The binder covers a mostly hydrophobic, largely helical surface on the pentacotripeptide-repeat region of a PRORP domain-containing protein from Gossypium. Charged residues border this surface, and a glycine-rich stretch leads from it to the target's C-terminal tail.

Target sequence: MLKGLCKTGNTGRAVRFLRLMESRGYEPNIVAYNTILDCLCKNGLLKEALDLFSEVKVKGIRPDIFTYTCLIHGMCFGPAGGGNKAFE

The starting design is a 65-residue minibinder with three helices: MRRIVRRFLSRFRGSPRKRARRMLRRFILIAEDMIETLRERGGREEERWARMMEELIREARRILN

Computed backbone of the complex, before any changes:
């Protein structure tokens, strides 16, 4: 579900789905956050990805290697085929 | 990962401007957090990644200096 939304560029729907999970009593895990972080980074939304990463840390959810790899890739390349607008 | 980061760092050589310096400092902060987290887990692979990231941080700091 989340991966399909991210592939179509529906980052807003992916984030809303994450919030829906929380409202239904499901605690999102690092896999769910990683999916959204990857989506945000690939769509050039680095500020939003960093904000979400801050949420992960505040909640005490432990990042993994994939988490940091997504963020670093987002900083280094931004979205596929384009520069990283977050530099500006 | 090493190649990707080094290509990224090469963009900042030659006395980067204020905005570019801010992004480089952001990179360092994220990489330092990664190292801390990886070392808390204590695995062999995690330590290898941590050592790689330390090397890349040193390269980034040289650019800032």
């Amino acid at each position: 579900m989340l991966k399909g939304l991210c592939k179509t560029g529906n980052t807003g729907r992916a984030v809303r789905f994450l919030r829906l999970m929380e409202s239904r009593g499901y605690e999102p895990n690092i896999v769910a956050y990683n999916t959204i972080l990857d989506c945000l980074c690939k769509n050039g939304l680095l500020k939003e990805a960093l904000d979400l990463f801050s949420e992960v840390k505040v909640k005490g959810i432990r990042p993994d290697i994939f988490t940091y790899t997504c963020l670093i890739h987002g900083m280094c390349f931004g979205p596929a085929g384009g520069g990283n607008k977050a530099f500006e | 990962m090493r190649r990707i980061v080094r290509r990224f760092l090469s963009r900042f050589r030659g006395s980067p401007r204020k905005r570019a310096r801010r992004m480089l400092r952001r990179f360092i902060l994220i990489a330092e957090d990664m190292i801390e987290t990886l070392r808390e887990r204590g695995g062999r692979e995690e330590e290898r990644w941590a050592r790689m990231m330390e090397e890349l941080i040193r390269e980034a700091r040289r650019i800032l200096n």

At the start, the binder's N-terminus and helix 1 lie against target residues that include I72, H73, C76 and F77. Helix 2 runs from target L46 and M75 toward Y68 and I65. All structures and binding outcomes here come from computational prediction, and none has been measured in an experiment.

## Trial 1: D33S

With D33S in helix 2, predicted binding is stronger than for the starting design. Binder D33 forms a salt bridge with target K57 and a hydrogen bond to target Y68, whereas serine only rests against that tyrosine. Elsewhere, binder I30 gains contact with target I72 and binder T37 with target I65, while binder M1, I4 and R11 each lose a contact. The smaller side chain may let helix 2 settle more favorably. This design becomes the current lead.

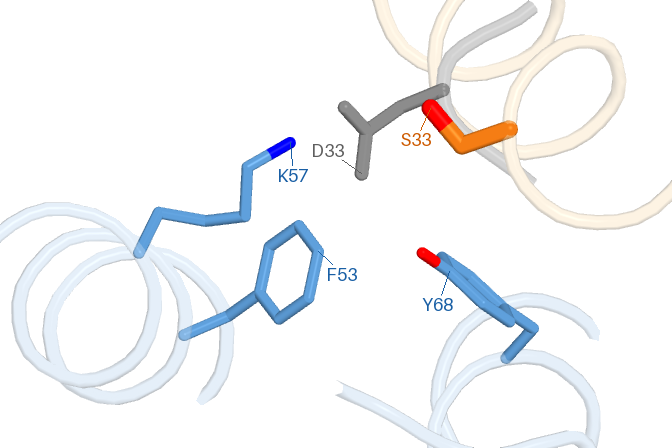
D33S beside target F53, K57 and Y68, with the old side chain in gray, the new one in orange and target residues in blue. Dashes in these pictures mark polar contacts in a single prediction; the text counts only contacts that most of the models share.

## Trial 2: K18R

K18R leaves predicted affinity about where it was. Neither lysine nor arginine makes a lasting contact with the target from this helix 2 position, and the positive charge is preserved, so the interface probably sees little difference. The current lead keeps K18.

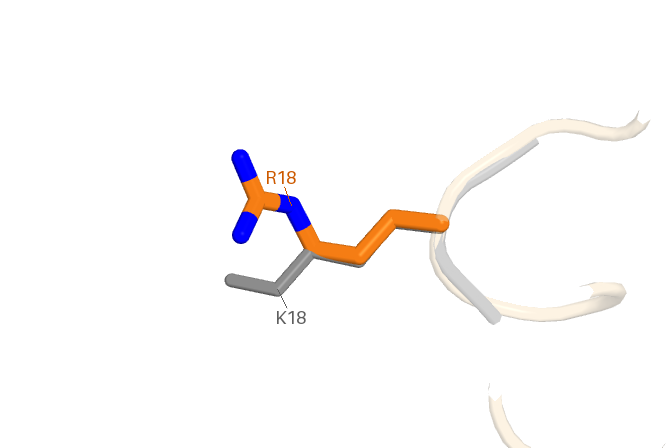
K18R, with no target residue near enough to be drawn.

## Trial 3: A20M

A20M, in helix 2, is expected to reduce affinity sharply. The alanine sits against target N84, but methionine finds no stable partner and the binder shifts. Binder M1 leaves target I72 and H73, and binder I4 leaves target F77, although binder R7 and R11 make new contacts. The site probably has too little room for a long side chain, and the change is dropped.

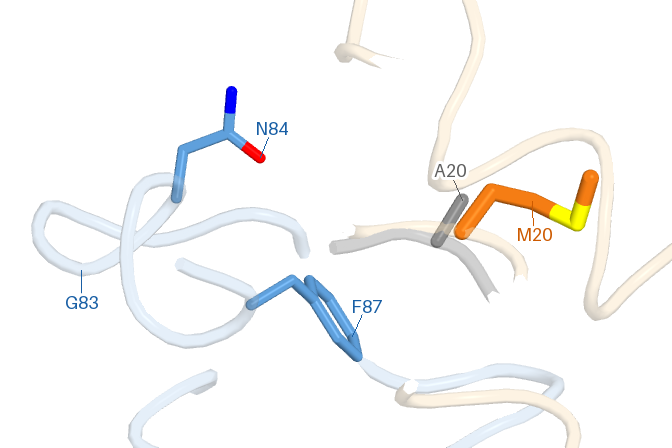
A20M near target G83, N84 and F87.

## Trial 4: R11Y, M34W, E40A

Predicted affinity falls when R11Y in helix 1 is combined with M34W and E40A in helix 2. The binder docks differently. Its residue 11 moves from the target's glycine-rich stretch to T69 and H73, and its residue 34 moves from target Y68 to L46, M75 and F87. Alanine also removes the salt bridge between binder E40 and target R62. The loss cannot be assigned to any one change, and none is kept.

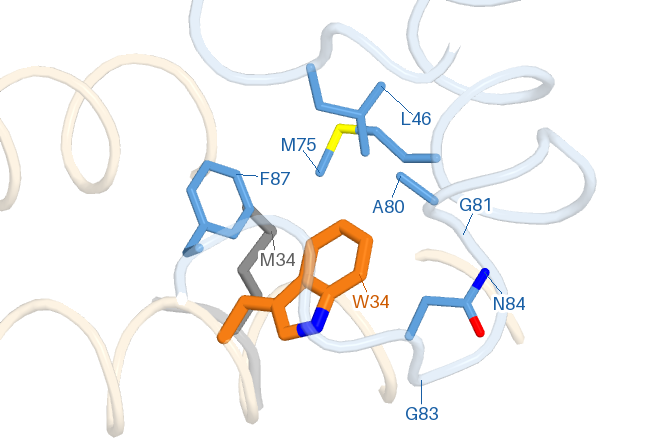
M34W with the old binder laid onto the new pose, near target L46, M75, N84 and F87.

## Trial 5: F12Y, R17K, I30V

Together, F12Y in helix 1, R17K in the following loop and I30V in helix 2 give weaker predicted binding. Tyrosine loses the phenylalanine's contact with target F87. Lysine keeps neither the arginine's salt bridge to target E88 nor its backbone hydrogen bond to target N84. The shorter valine still touches target L71 and M75 but no longer reaches I72. Each conservative change thus gives up a contact, though their separate costs are unknown. The current lead stands.

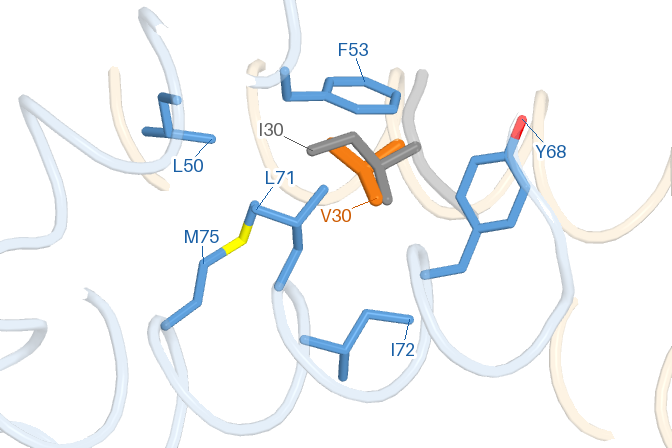
I30V among target L50, F53, Y68, L71, I72 and M75.

## Trial 6: I4Y, R19W, R41F

The aromatic set I4Y, R19W and R41F is expected to reduce affinity. In helix 1, tyrosine retains target F77 but loses C76. In helix 2, tryptophan trades the arginine's contacts with target F87 and E88 for N84, and phenylalanine loses the faint contact that binder R41 has with target I65. The rings may fit these sites poorly, but none is tested alone. All three are discarded.

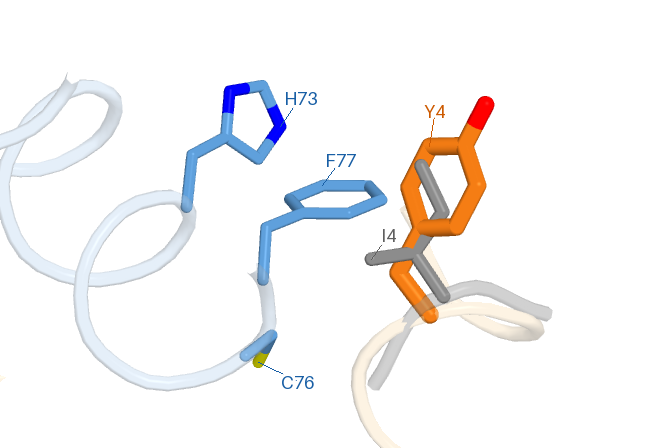
I4Y beside target H73, C76 and F77.

## Trial 7: R26I

Predicted binding is essentially unchanged by R26I in helix 2. Both side chains lie against target L50, which suggests that the arginine's hydrocarbon stem already supplies what this leucine needs. Binder I30 picks up target Y68 without a clear benefit, and the current lead retains R26.

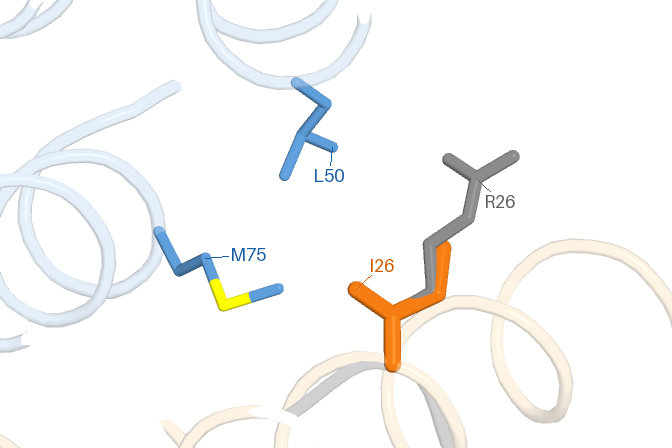
R26I next to target L50 and M75.

## Trial 8: T37V

T37V makes no appreciable difference to predicted affinity. Threonine at this helix 2 position touches target I65 and Y68, while the similarly sized valine touches only I65. Neither the hydroxyl group nor this particular tyrosine contact appears essential. The change is not carried forward.

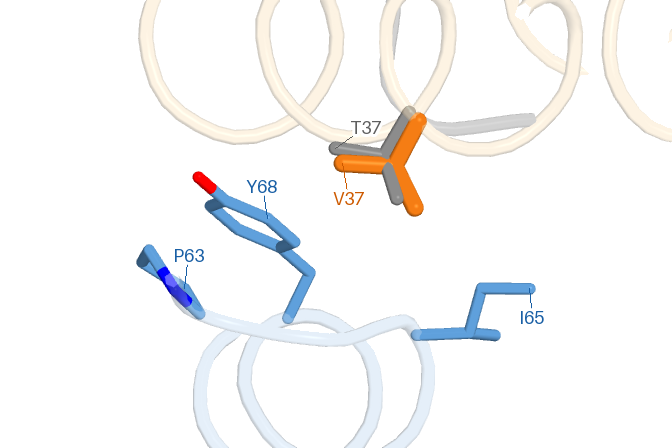
T37V beside target P63, I65 and Y68.

## Trial 9: R17G, F27V, T37V

With R17G, F27V and T37V, predicted binding is far weaker. The binder cannot be placed reliably, so its new contacts are unknown. In the current lead, loop residue R17 engages target N84 and E88, and F27 in helix 2 lies on target I72 and M75. Since T37V alone is neutral, the likelier causes are lost aromatic packing, a loop loosened by glycine, or the changes acting together. The set is dropped.

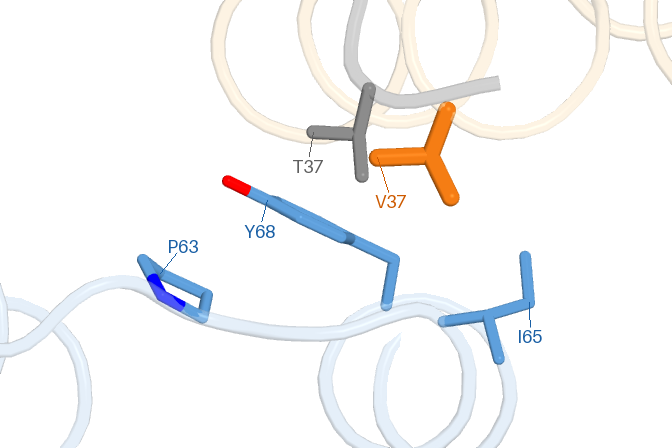
T37V, one of this trial's changes, with target P63, I65 and Y68.

## Trial 10: P16S

Predicted affinity falls steeply with P16S, in the loop between helices 1 and 2. Proline only grazes target N84 and serine has no stable contact, so the contacts do not explain a loss this large. Proline restricts the backbone and may hold the loop in a shape that positions both helices. It stays in the current lead.

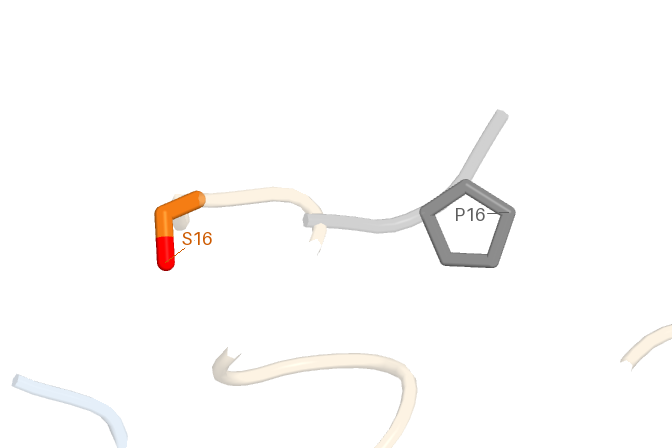
P16S with the old binder laid onto the new pose and no target residue close enough to show.

## Trial 11: R19H

After R19H in helix 2, predicted affinity holds about level. Arginine lies against target F87 and E88 and hydrogen-bonds to the E88 backbone, whereas histidine merely brushes E88. These interactions with the end of the target chain seem to contribute little. The current lead is unchanged.

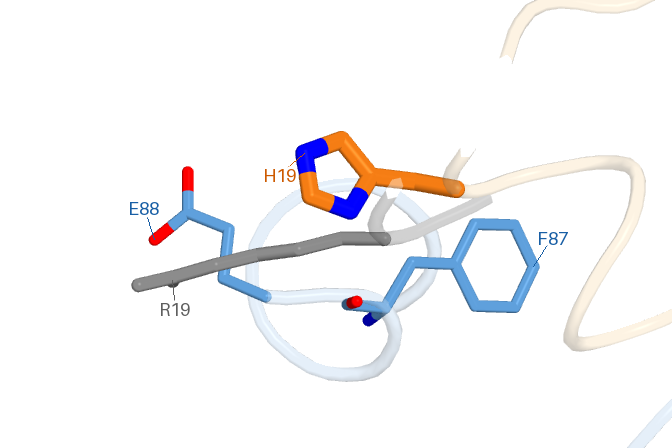
R19H near target F87 and E88.

## Trial 12: R17S

The loop change R17S gives much the same predicted binding as the current lead and is not adopted. Serine loses the salt bridge with target E88 but preserves the backbone hydrogen bond to target N84. The salt bridge therefore looks dispensable, and its loss alone is unlikely to account for trials 5 and 9.

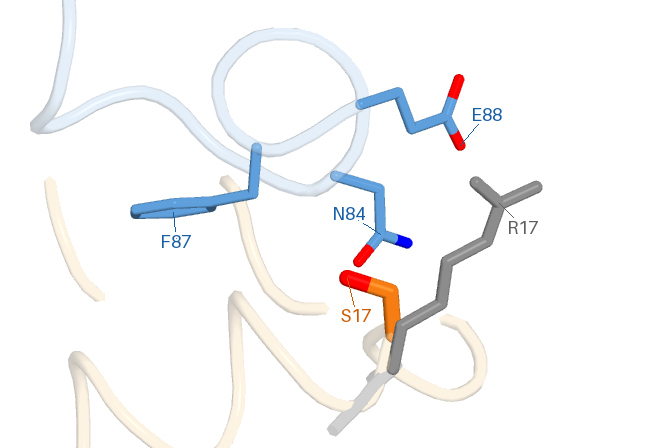
R17S with target N84, F87 and E88.

## Trial 13: R19Q

R19Q is expected neither to enhance nor to reduce affinity noticeably. Glutamine gives up the arginine's contacts with target F87 and E88, while binder R11 gains a hydrogen bond to the backbone of target C76. As with histidine, the result suggests that binder position 19 carries little of the interface. The current lead keeps its arginine.

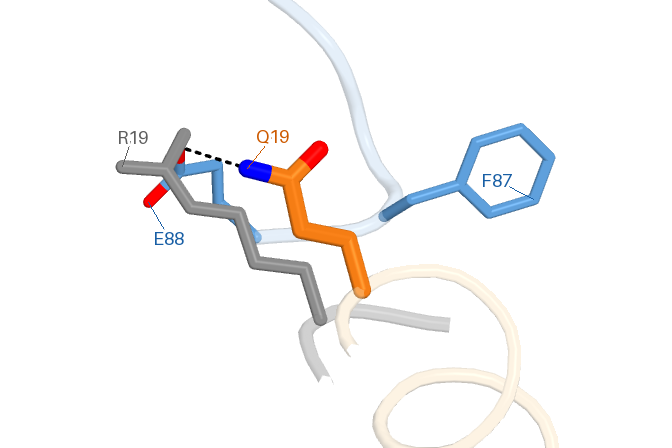
R19Q near target F87 and E88.

## Trial 14: M1I

M1I, at the binder's N-terminus, makes predicted binding much weaker. Methionine spans target I72 and H73, but isoleucine reaches only I72, and binder I30 also loses its contact with target I72. A long, flexible side chain may follow this surface better than one that branches near the backbone, even though both are hydrophobic. Methionine is retained.

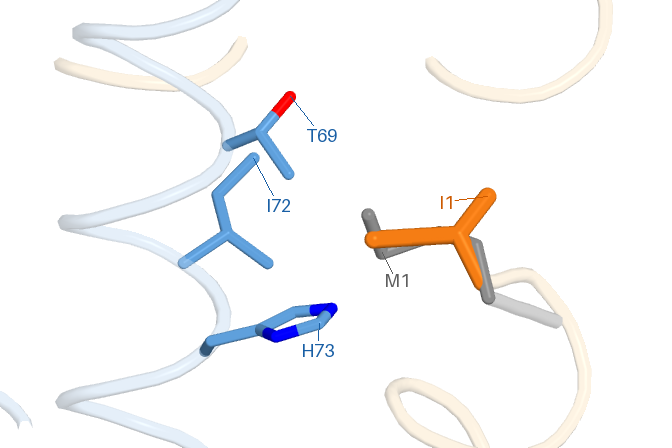
M1I beside target T69, I72 and H73.

## Trial 15: S33E, M34F, R41K

Predicted affinity rises with S33E, M34F and R41K, all in helix 2. Glutamate restores the salt bridge to target K57 and the hydrogen bond to target Y68, perhaps reaching them more comfortably than the original aspartate. Where methionine touches only target Y68, phenylalanine covers I65, Y68, T69 and I72, a largely nonpolar patch suited to a flat ring. Lysine sits more fully against target I65 than arginine does.

Nearby, binder I30 exchanges target I72 for Y68, and binder T37 exchanges target I65 for D64. No variant isolates the source of the gain, and all three changes pass into the current lead.

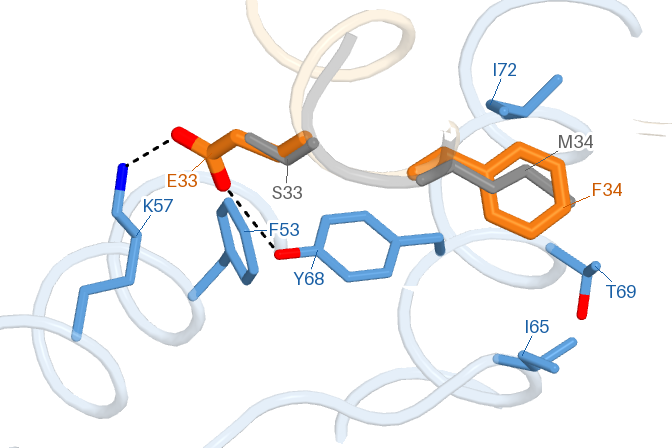
M34F and S33E with target F53, K57, I65, Y68, T69 and I72.

## Trial 16: I4A, F8M, K18R

Combining I4A, F8M and K18R leaves predicted binding comparable to that of the current lead. In helix 1, alanine touches target C76 as well as the F77 that isoleucine contacts, and methionine preserves the phenylalanine's contacts with target M75 and C76. Binder residue 18 remains off the interface, while binder R26 loses target M75. Helix 1 seems to stay well seated, but the changes are not kept.

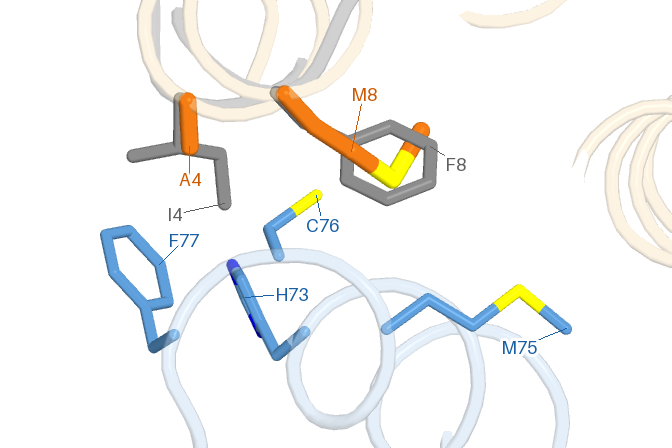
I4A and F8M against target H73, M75, C76 and F77.

## Trial 17: F8M

On its own, F8M is expected to reduce affinity. Methionine now touches target C76 but not M75, whereas phenylalanine touches both. The accompanying changes in trial 16 apparently compensate, perhaps because alanine at binder position 4 lets helix 1 move closer. The current lead keeps F8.

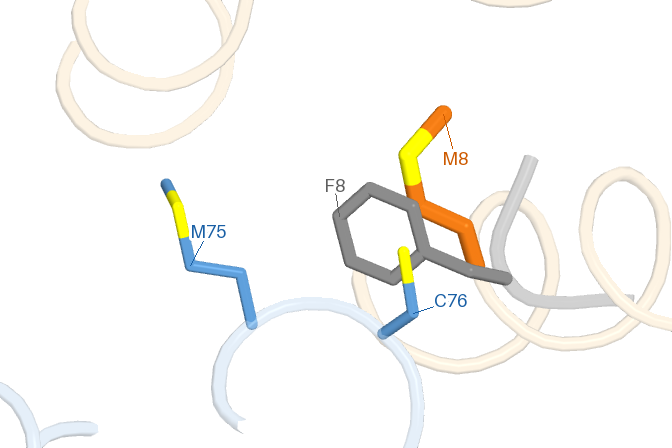
F8M beside target M75 and C76.

## Trial 18: R11L, F34K, T37V

Predicted affinity scarcely moves with R11L in helix 1 and F34K and T37V in helix 2. The binder, however, docks in another way. Lysine leaves the patch around target Y68 and hydrogen-bonds to the backbone of target C76. Leucine loses the arginine's contact with target F87, and valine loses the threonine's contacts with target D64 and Y68. Because the interface differs, this does not show that lysine can fill the phenylalanine's site. The current lead stays.

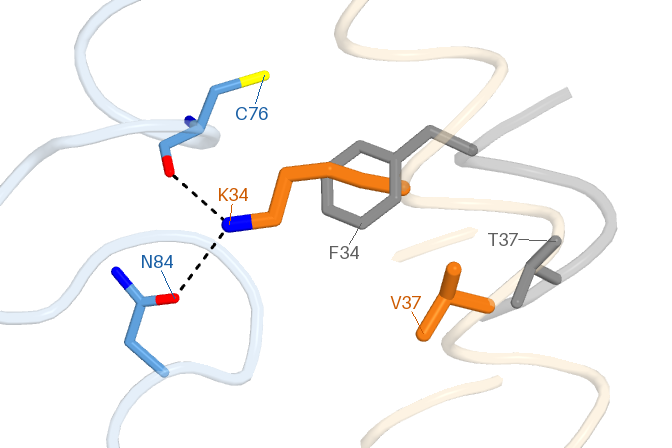
F34K and T37V with the old binder laid onto the new pose, near target C76 and N84.

## The final design

The best design overall is the one from trial 15: MRRIVRRFLSRFRGSPRKRARRMLRRFILIAEEFIETLREKGGREEERWARMMEELIREARRILN

It differs from the start by D33E, M34F and R41K. Its predicted binding is far stronger than the starting design's, and its interface is modelled with confidence.

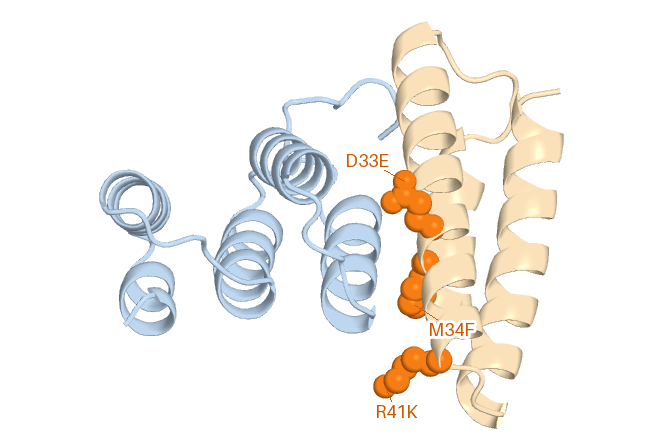
The whole final complex, with the target in pale blue, the binder in pale orange and side chains that differ from the start as orange spheres.

## What this target wants from a binder

The predictions favor hydrophobic cover of the target helix from I65 to F77. Single changes support methionine at binder position 1, against target I72 and H73, and phenylalanine at position 8, against target M75 and C76. Binder F27 and I30 on target M75, and binder F34 on the patch around target Y68, also appear to carry the interface, although they are changed only in combinations.

At the edge, the best design pairs binder E33 with target K57, binder E40 with target R62, and binder K41 with target I65. A salt bridge does not guarantee a predicted gain, since serine outperforms aspartate at binder position 33. Binder positions 17, 18, 19, 26 and 37 tolerate the single changes tried.

The predictions also favor proline at binder position 16 and a small residue at 20. They argue against serine at 16, a long side chain at 20, isoleucine at 1, and methionine at 8 without compensating changes.